# Antibody substitutions against a bAvd-like domain

The surface covered by this antibody Fv was a largely helical face, with a short loop, on a bAvd-like domain-containing protein from unclassified Elusimicrobiota. All structures here were modeled, and every binding effect is a prediction drawn from them, not a measurement.

Target sequence: MLKDLVLFQKCYDLLKWLHGLLAKYPKSERFVLAQKTENAALELIEAVIVANAALEKTPALGRANLALEKLRVWVRLGFELRYASLRQYEHAARRLDELGRLLGGWQRRFAKSAAGKDSRSADGGTR

Starting antibody: VH: QVQLQQSGTELKKPGASVKISCKATGYTITDSITEWIKQRPGHGLEWIGEIDPRIGYTNYNENFKGKATFTANTSSNTVYMQLSSLTSEDSAVYYCARLDNQGILDYWGQGTLVTVSA VL: DIVMTQSQKFMSTSVGDRVSVTCKASQNVYKWVAWYQEKPGQSPKTLIYSADTRASGVPDRFTGSASGTDFTLTITNVQSEDLAEYFCQQDYRVPVTFGGGTKLEIK

Predicted structure:
């Protein structure tokens, strides 16, 4: 089920990690940058949940990619505003890169399956 | 309750290798980065490097590249450091510690004494 | 590499006194400095992180401060159990580096 999905577990773990980091941002950012960053992580998890349940996964995987890119931007901004150290930022960036690789692998797996069906159909009349 | 339990004291000859274990309880090693630190009397603390078992990431202090190698076994919830080609300069206490997301080494192992002598 | 310098290797004080342990970074590490206490026979313990934030369970008599690249651990109302070696550490970037340590003696 969803608990056994590697991508879901990795997203969940990232959210737990971010929660600790964001809790230490200045109080002035509580409802601004910290909230935006946490919301992007929640959007990612929600998109992964929808993709796992859906027969046609491409729309939800597209939303997951957008959420991941928003996370990259917000985490980088947190570092550039000095709310995180370079070490903390680099740790976060490596986790986000891993999620990107897993998400990309998922997208390729389902895109290949769909292309295989269409390709076989279209190609049946040639030499 | 979070705890890091390291393997016991090691007495080694020059040229040998040693593998120090760091077993975590109270958390899963894939949830955190584990740091390794060397302490020699009179030389203070020296960062050896770190491992993130979740993504297979390691980073070594340049002074320890080729000397130290980090591995992890998620089944046993244990991180390892191997030191190769031991010399008297490797005689030290070695610590593992958990790095939290605030950059704090919030839990430390009890230390492992390695003594290298002819 | 960022060098962290603790220029005083030994300091002597008395119970009830105020003492300050200093640490200088060779380049800007912003607030990303921690202080560790190592008592005889024990593993190091984190006292201060982010230059001035006390770790959980650390008494109020321990405070951290920063001015540019100069960092200070101040201990007020020194107690006999404060006999230890104190290390600063930058954790802004890898490689992580420590100061050489300051041994605090209690008369």
């Amino acid at each position: 089920m969803l608990k056994d999905l590697v991508l879901f577990q990795k997203c969940y773990d990232l959210l737990k990690w971010l929660h600790g980091l964001l809790a230490k941002y200045p109080k002035s950012e509580r409802f601004v940058l910290a909230q935006k960053t946490e919301n992007a992580a929640l959007e990612l998890i929600e998109a992964v949940i929808v993709a796992n349940a859906a027969l046609e996964k491409t729309p939800a995987l597209g939303r997951a990619n957008l959420a991941l890119e928003k996370l990259r931007v917000w985490v980088r901004l947190g570092f550039e505003l000095r709310y995180a150290s370079l070490r903390q930022y680099e740790h976060a960036a490596r986790r986000l890169d891993e999620l990107g690789r897993l998400l990309g692998g998922w997208q390729r797996r389902f895109a290949k399956s769909a292309a295989g069906k269409d390709s076989r159909s279209a190609d049946g009349g040639t030499r | 309750q979070v705890q890091l339990q390291q393997s016991g004291t090691e007495l080694k000859k020059p040229g040998a290798s040693v593998k120090i274990s760091c077993k975590a309880t109270g958390y899963t090693i894939t949830d955190s980065i584990t740091e390794w630190i060397k302490q020699r009397p009179g030389h203070g603390l020296e960062w050896i490097g770190e491992i993130d078992p979740r993504i297979g990431y390691t980073n070594y202090n340049e002074n320890f590249k080729g000397k130290a190698t980090f591995t992890a076994n998620t089944s046993s919830n244990t991180v390892y450091m191997q030191l190769s080609s031991l010399t008297s300069e490797d005689s030290a206490v070695y610590y593992c510690a958990r790095l939290d997301n605030q950059g704090i080494l919030d839990y430390w192992g009890q230390g492992t004494l390695v003594t290298v002598s002819a | 590499d960022i060098v962290m310098t603790q220029s005083q290797k030994f300091m002597s004080t008395s119970v009830g006194d105020r003492v300050s342990v200093t640490c200088k970074a060779s380049q800007n590490v912003y607030k990303w400095v921690a202080w560790y206490q190592e008592k005889p026979g024990q593993s190091p313990k984190t006292l201060i992180y982010s230059a001035d934030t006390r770790a959980s369970g650390v008494p109020d008599r321990f405070t951290g401060s920063a001015s540019g690249t100069d960092f200070t651990l101040t201990i007020t109302n020194v107690q006999s159990e404060d006999l230890a070696e104190y290390f600063c550490q930058q954790d802004y970037r890898v490689p992580v580096t420590f100061g050489g340590g300051t041994k605090l003696e209690i008369k």

Residues are numbered sequentially along each chain, not by an antibody convention. The heavy chain lay over the target's helices from Lys10 to Lys24 and from Arg87 to Glu98, while the light chain mainly covered target Arg82 to Arg87. Each design was built on the running best, initially this starting antibody.

## Design 1: heavy-chain Y57F/Q102G

Tyr57 in CDR-H2 rested on target Arg94. Gln102 in CDR-H3 lay against target Lys24 and made a backbone hydrogen bond to Gln88. The predicted affinity with Y57F/Q102G exceeded that of the running best, and both substitutions were carried forward.

Phe57 still met Arg94, and Gly102 kept the backbone bond but left Lys24. Heavy-chain Asn101 gained a hydrogen bond to target Trp17, and Glu50 settled against target His91. Glycine may have let the loop seat better, though neither substitution was tested alone.

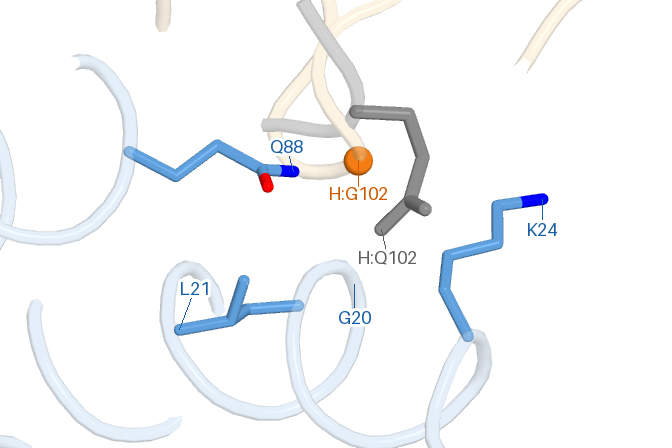
Heavy-chain Q102G near target Gly20, Leu21, Lys24 and Gln88, with the old side chain gray, the new one orange and target residues blue. Each close-up shows one of several predicted models, with close polar atoms joined by dashes; the text goes by what most predictions agree on, which may be fewer bonds.

## Design 2: heavy-chain E50Q/G102N

Glu50 in CDR-H2 formed a salt bridge with target Arg87 and a hydrogen bond to His91, while Gly102 bonded to target Gln88. When E50Q/G102N went in, predicted affinity fell sharply.

No reliable binding mode emerged. Neutral glutamine cannot form a salt bridge, and asparagine might have crowded CDR-H3; either could have been responsible.

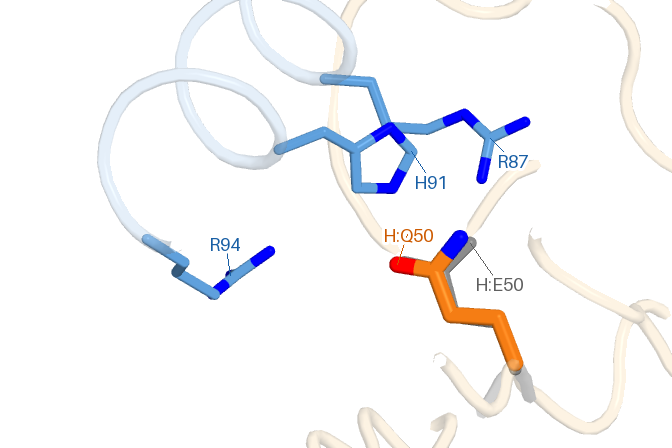
Heavy-chain E50Q laid onto the earlier pose, with target Arg87, His91 and Arg94.

## Design 3: light-chain R93W

Arg93 in CDR-L3 lay against target Leu86. This variant's modeled binding was far weaker than that of the running best.

Trp93 still touched Leu86, while heavy-chain Arg54 lost a backbone hydrogen bond to target Lys10. These contacts hardly explain so large a drop, but a hydrophobic neighbor evidently did not guarantee room for a bulky ring.

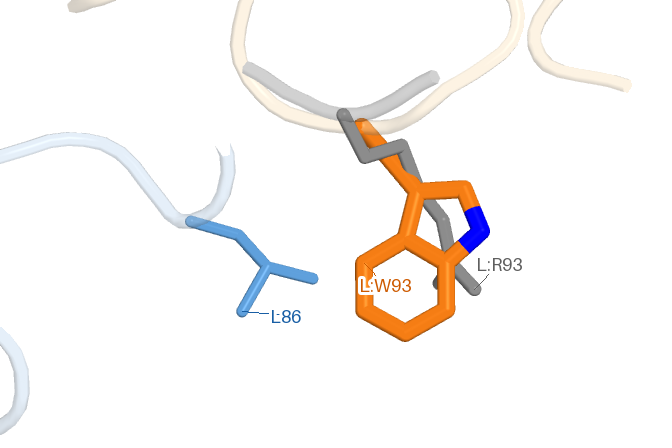
Light-chain R93W beside target Leu86.

## Design 4: heavy-chain F57S

Phe57 covered target Arg94. With serine in its place, the predicted outcome was essentially no change, and phenylalanine stayed.

Ser57 only grazed Arg94, suggesting that the ring's contact contributed little.

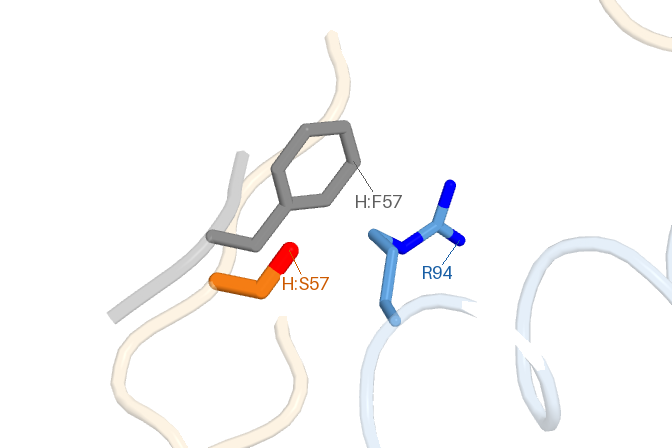
Heavy-chain F57S beside target Arg94.

## Design 5: heavy-chain D52Y/G103Q

Asp52 in CDR-H2 formed a salt bridge with target Arg95, and Gly103 in CDR-H3 brushed target Gln88. Computed binding was greatly weakened relative to the running best.

The antibody could not be placed with confidence. The pair removed a complementary charge and added bulk at both sites, either of which might have disrupted the fit.

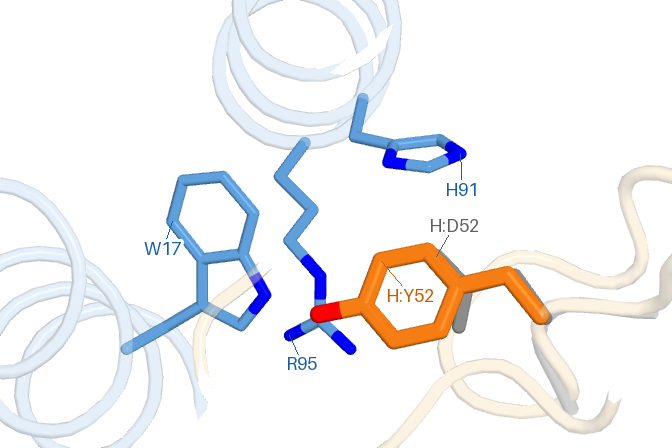
Heavy-chain D52Y laid onto the earlier pose, with target Trp17, His91 and Arg95.

## Design 6: heavy-chain T30E

Thr30 in CDR-H1 made only glancing contact with target Arg95. In this binder, T30E did not appreciably alter predicted binding and was not kept.

Glu30 made a backbone hydrogen bond to Arg95 but no salt bridge. An added charge probably helps little unless it actually pairs with a partner.

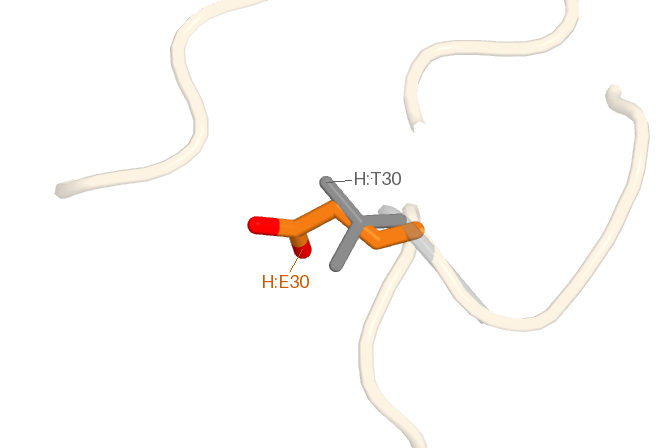
Heavy-chain T30E, with no target residue close enough to be drawn.

## Design 7: heavy-chain I33T/N59F

Ile33 in CDR-H1 sat against target His91, and Asn59 in CDR-H2 skimmed target Arg94. The affinity expected from I33T/N59F trailed far behind that of the running best.

The antibody adopted a different pose, with Thr33 hydrogen-bonded to target Gln88 and Phe59 against Arg87. These contacts apparently could not replace the earlier fit, which the smaller polar residue or the added ring may have upset.

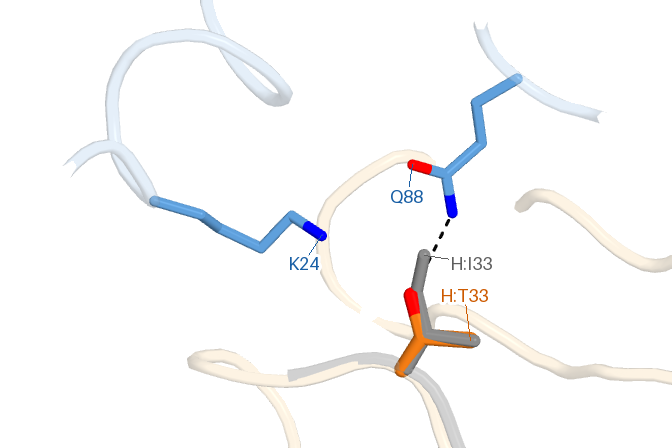
Heavy-chain I33T with the old binder laid onto the new pose, showing target Lys24 and Gln88.

## Design 8: light-chain D91T/Y92S

In CDR-L3, Asp91 made a backbone hydrogen bond to target Ser85. Tyr92 lay over target Ser85 and Leu86 and bonded backbone to backbone with Leu86 and Arg87. With D91T/Y92S installed, predicted affinity dropped steeply.

The modeled complex was too uncertain to interpret. Backbone bonds do not need a particular side chain, but the original side chains may have held the loop in position to make them.

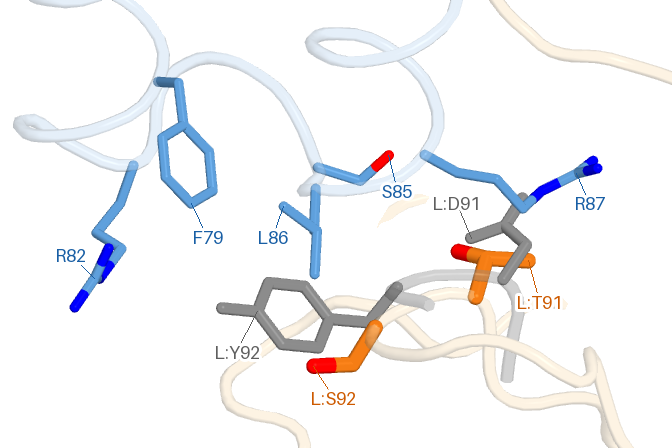
Light-chain D91T/Y92S laid onto the earlier pose, with target Phe79, Arg82, Ser85, Leu86 and Arg87.

## Design 9: heavy-chain R54G/G103T

Arg54 in CDR-H2 formed a salt bridge with target Asp13 and a backbone hydrogen bond to Lys10, but also pressed against the positive Lys10 and Arg95. Gly103 just reached target Gln88. This variant's computed binding was much weaker than that of the running best.

No dependable pose was found. Glycine removed every side-chain contact at position 54, while branched threonine may have strained CDR-H3. Gly103 had also been replaced in design 5, though never alone.

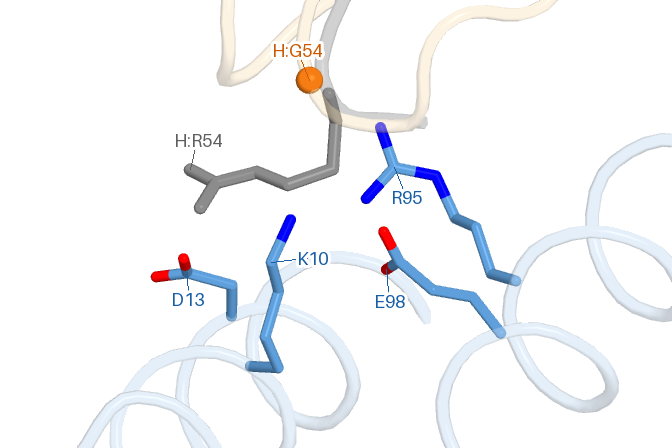
Heavy-chain R54G laid onto the earlier pose, with target Lys10, Asp13, Arg95 and Glu98.

## Design 10: light-chain W32H/Y92L

Trp32 in CDR-L1 covered target Tyr83, Ala84 and Ser85, while Tyr92 held the adjoining stretch through Arg87. The predicted result of W32H/Y92L was a large decline.

The antibody again lacked a convincing placement. Shrinking both aromatic residues plausibly removed too much support for the target's loop. As in design 8, the loss of Tyr92 was a suspect, though not isolated.

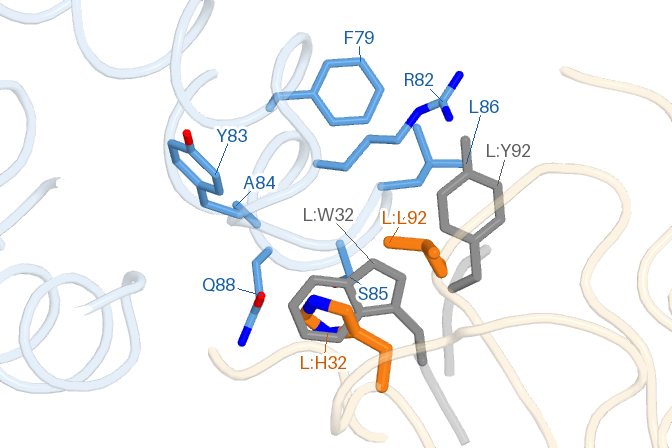
Light-chain W32H/Y92L with target Phe79, Arg82, Tyr83, Ala84, Ser85, Leu86 and Gln88.

## Design 11: heavy-chain L99Q and light-chain R93Q

Leu99 in CDR-H3 lightly contacted target Arg87 and His91, and Arg93 leaned on target Leu86. Modeled binding weakened markedly relative to the running best.

Gln99 still grazed Arg87, Gln93 still met Leu86, and heavy-chain Asp100 gained a salt bridge with target Lys24. However, heavy-chain Glu50 no longer rested on His91, and Arg54 drew away from target Arg95. Leu99 may have supported neighboring loops, or Arg93 may have mattered beyond its visible contact, as design 3 suggested.

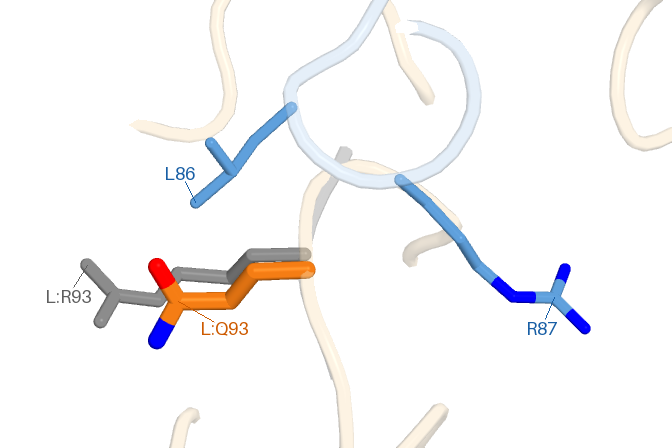
Light-chain R93Q with target Leu86 and Arg87.

## Design 12: heavy-chain N101P and light-chain W32F

Asn101 in CDR-H3 hydrogen-bonded to target Trp17 and lay against Trp17 and Gly20. Trp32 covered target Tyr83 to Ser85. Together, the substitutions boosted predicted binding, and both entered the running best.

Pro101 gave up the hydrogen bond but extended its contact to target Leu21, while Phe32 also reached target Arg82. Heavy-chain Ile33 newly met Trp17, and Ile104 met target Lys24. Proline's rigid, nonpolar ring probably suited this hydrophobic patch, although the credit cannot be divided between the substitutions.

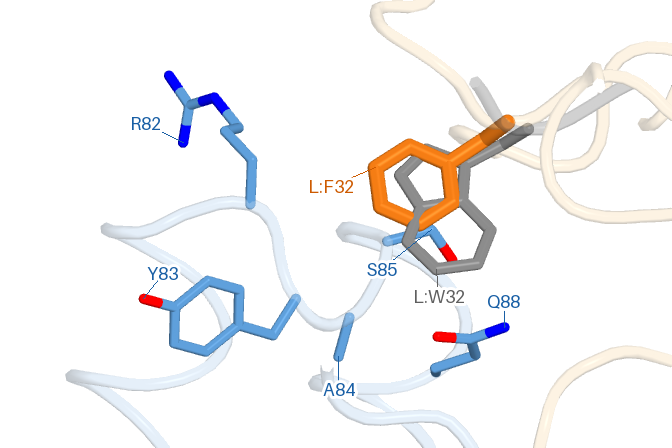
Light-chain W32F with target Arg82, Tyr83, Ala84, Ser85 and Gln88.

## Design 13: heavy-chain I33S/I104W

Ile33 touched target Trp17 and His91, and Ile104 in CDR-H3 rested on target Lys24. The predicted affinity with I33S/I104W lagged far behind that of the running best.

No trustworthy arrangement resulted. Serine may have left a gap beside the target's rings, echoing the polar replacement in design 7, or tryptophan may have been too large at position 104.

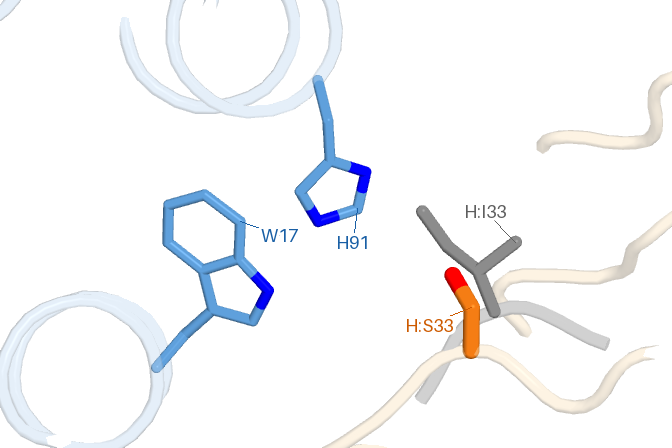
Heavy-chain I33S with target Trp17 and His91.

## Design 14: heavy-chain D100Y/P101V

Asp100 in CDR-H3 brushed target Lys24, while Pro101 covered target Trp17, Gly20 and Leu21. When D100Y/P101V was introduced, expected affinity fell.

Val101 reached the same residues as proline, Tyr100 met Gly20, and light-chain Asp91 gained contact with target Arg87. However, heavy-chain Ile104 left Lys24, and light-chain Phe32 left target Tyr83. Added bulk or lost rigidity may have shifted the loop, so hydrophobicity alone seemed insufficient.

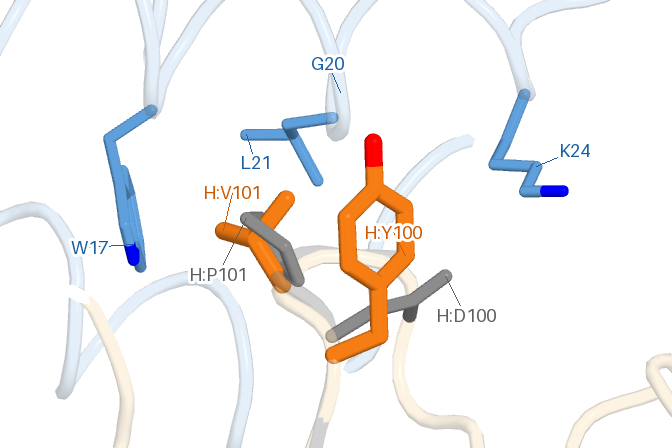
Heavy-chain D100Y/P101V with target Trp17, Gly20, Leu21 and Lys24.

## Design 15: heavy-chain R54N

Arg54 paired with target Asp13 while lying against the like charges of target Lys10 and Arg95. This variant's predicted binding was stronger than that of the running best, and R54N was carried forward.

Asn54 hydrogen-bonded to Lys10 and Asp13, made a backbone bond to Lys10, and stayed against Arg95. Heavy-chain Pro101 also gained a backbone hydrogen bond to target Gln88. A neutral amide probably relieved repulsion while preserving side-chain contacts that glycine could not offer.

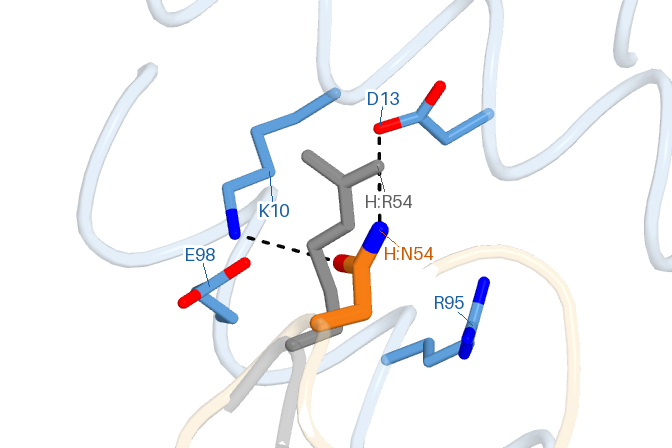
Heavy-chain R54N with target Lys10, Asp13, Arg95 and Glu98.

## Design 16: heavy-chain N54I/F57Y

Asn54 bonded to target Lys10 and Asp13 and touched Arg95, while Phe57 lay on target Arg94. The computed outcome of N54I/F57Y was a decline.

Ile54 kept only the backbone bond to Lys10, Tyr57 still met Arg94, and heavy-chain Thr30 lost a backbone hydrogen bond to Arg95. Since position 57 had tolerated serine, the lost polar contacts at position 54 were the likelier cause.

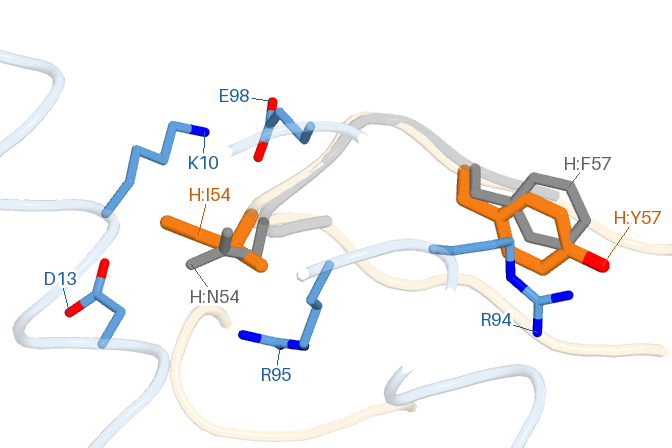
Heavy-chain N54I/F57Y with target Lys10, Asp13, Arg94, Arg95 and Glu98.

## The resulting antibody

Design 15 was the overall best, carrying heavy-chain R54N/Y57F/N101P/Q102G and light-chain W32F. Its interface was modeled with confidence, and its predicted binding was far better than at the start.

Final antibody: VH: QVQLQQSGTELKKPGASVKISCKATGYTITDSITEWIKQRPGHGLEWIGEIDPNIGFTNYNENFKGKATFTANTSSNTVYMQLSSLTSEDSAVYYCARLDPGGILDYWGQGTLVTVSA VL: DIVMTQSQKFMSTSVGDRVSVTCKASQNVYKFVAWYQEKPGQSPKTLIYSADTRASGVPDRFTGSASGTDFTLTITNVQSEDLAEYFCQQDYRVPVTFGGGTKLEIK

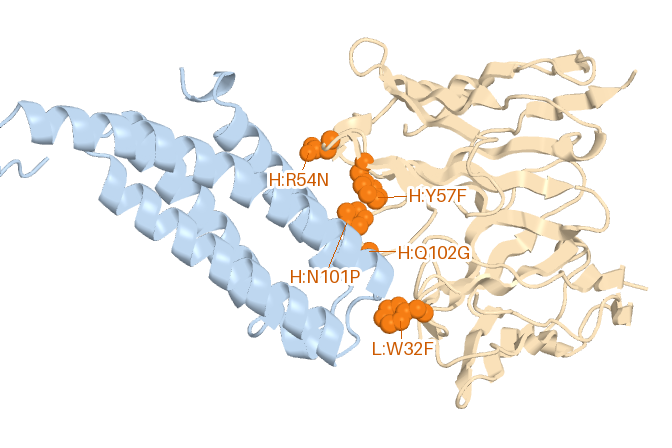
The whole final complex, with the target pale blue, the binder pale orange and side chains that differ from the start as orange spheres.

## What this target wants from a binder

The predictions favored acidic partners for the target's arginines: heavy-chain Glu35 and Glu50 for Arg87, and Asp52 for Arg95. Where target Lys10, Asp13 and Arg95 mixed opposite charges, they preferred neutral, hydrogen-bonding asparagine at heavy-chain 54.

Around target Trp17, Gly20, Leu21 and His91, they favored compact nonpolar residues, heavy-chain Ile33 and Pro101, with glycines at 102 and 103 near target Gln88. Along the target's loop, they favored aromatic light-chain Phe32 and Tyr92, with Arg93 retained beside target Leu86. Heavy-chain 30 and 57 appeared tolerant.

The models argued against removing the paired acids, shrinking heavy-chain Ile33 or light-chain Tyr92, adding bulk to CDR-H3, and placing tryptophan at light-chain 93. Most of these cautions came from paired substitutions, so the predictions speak more firmly about the combinations than about any single residue.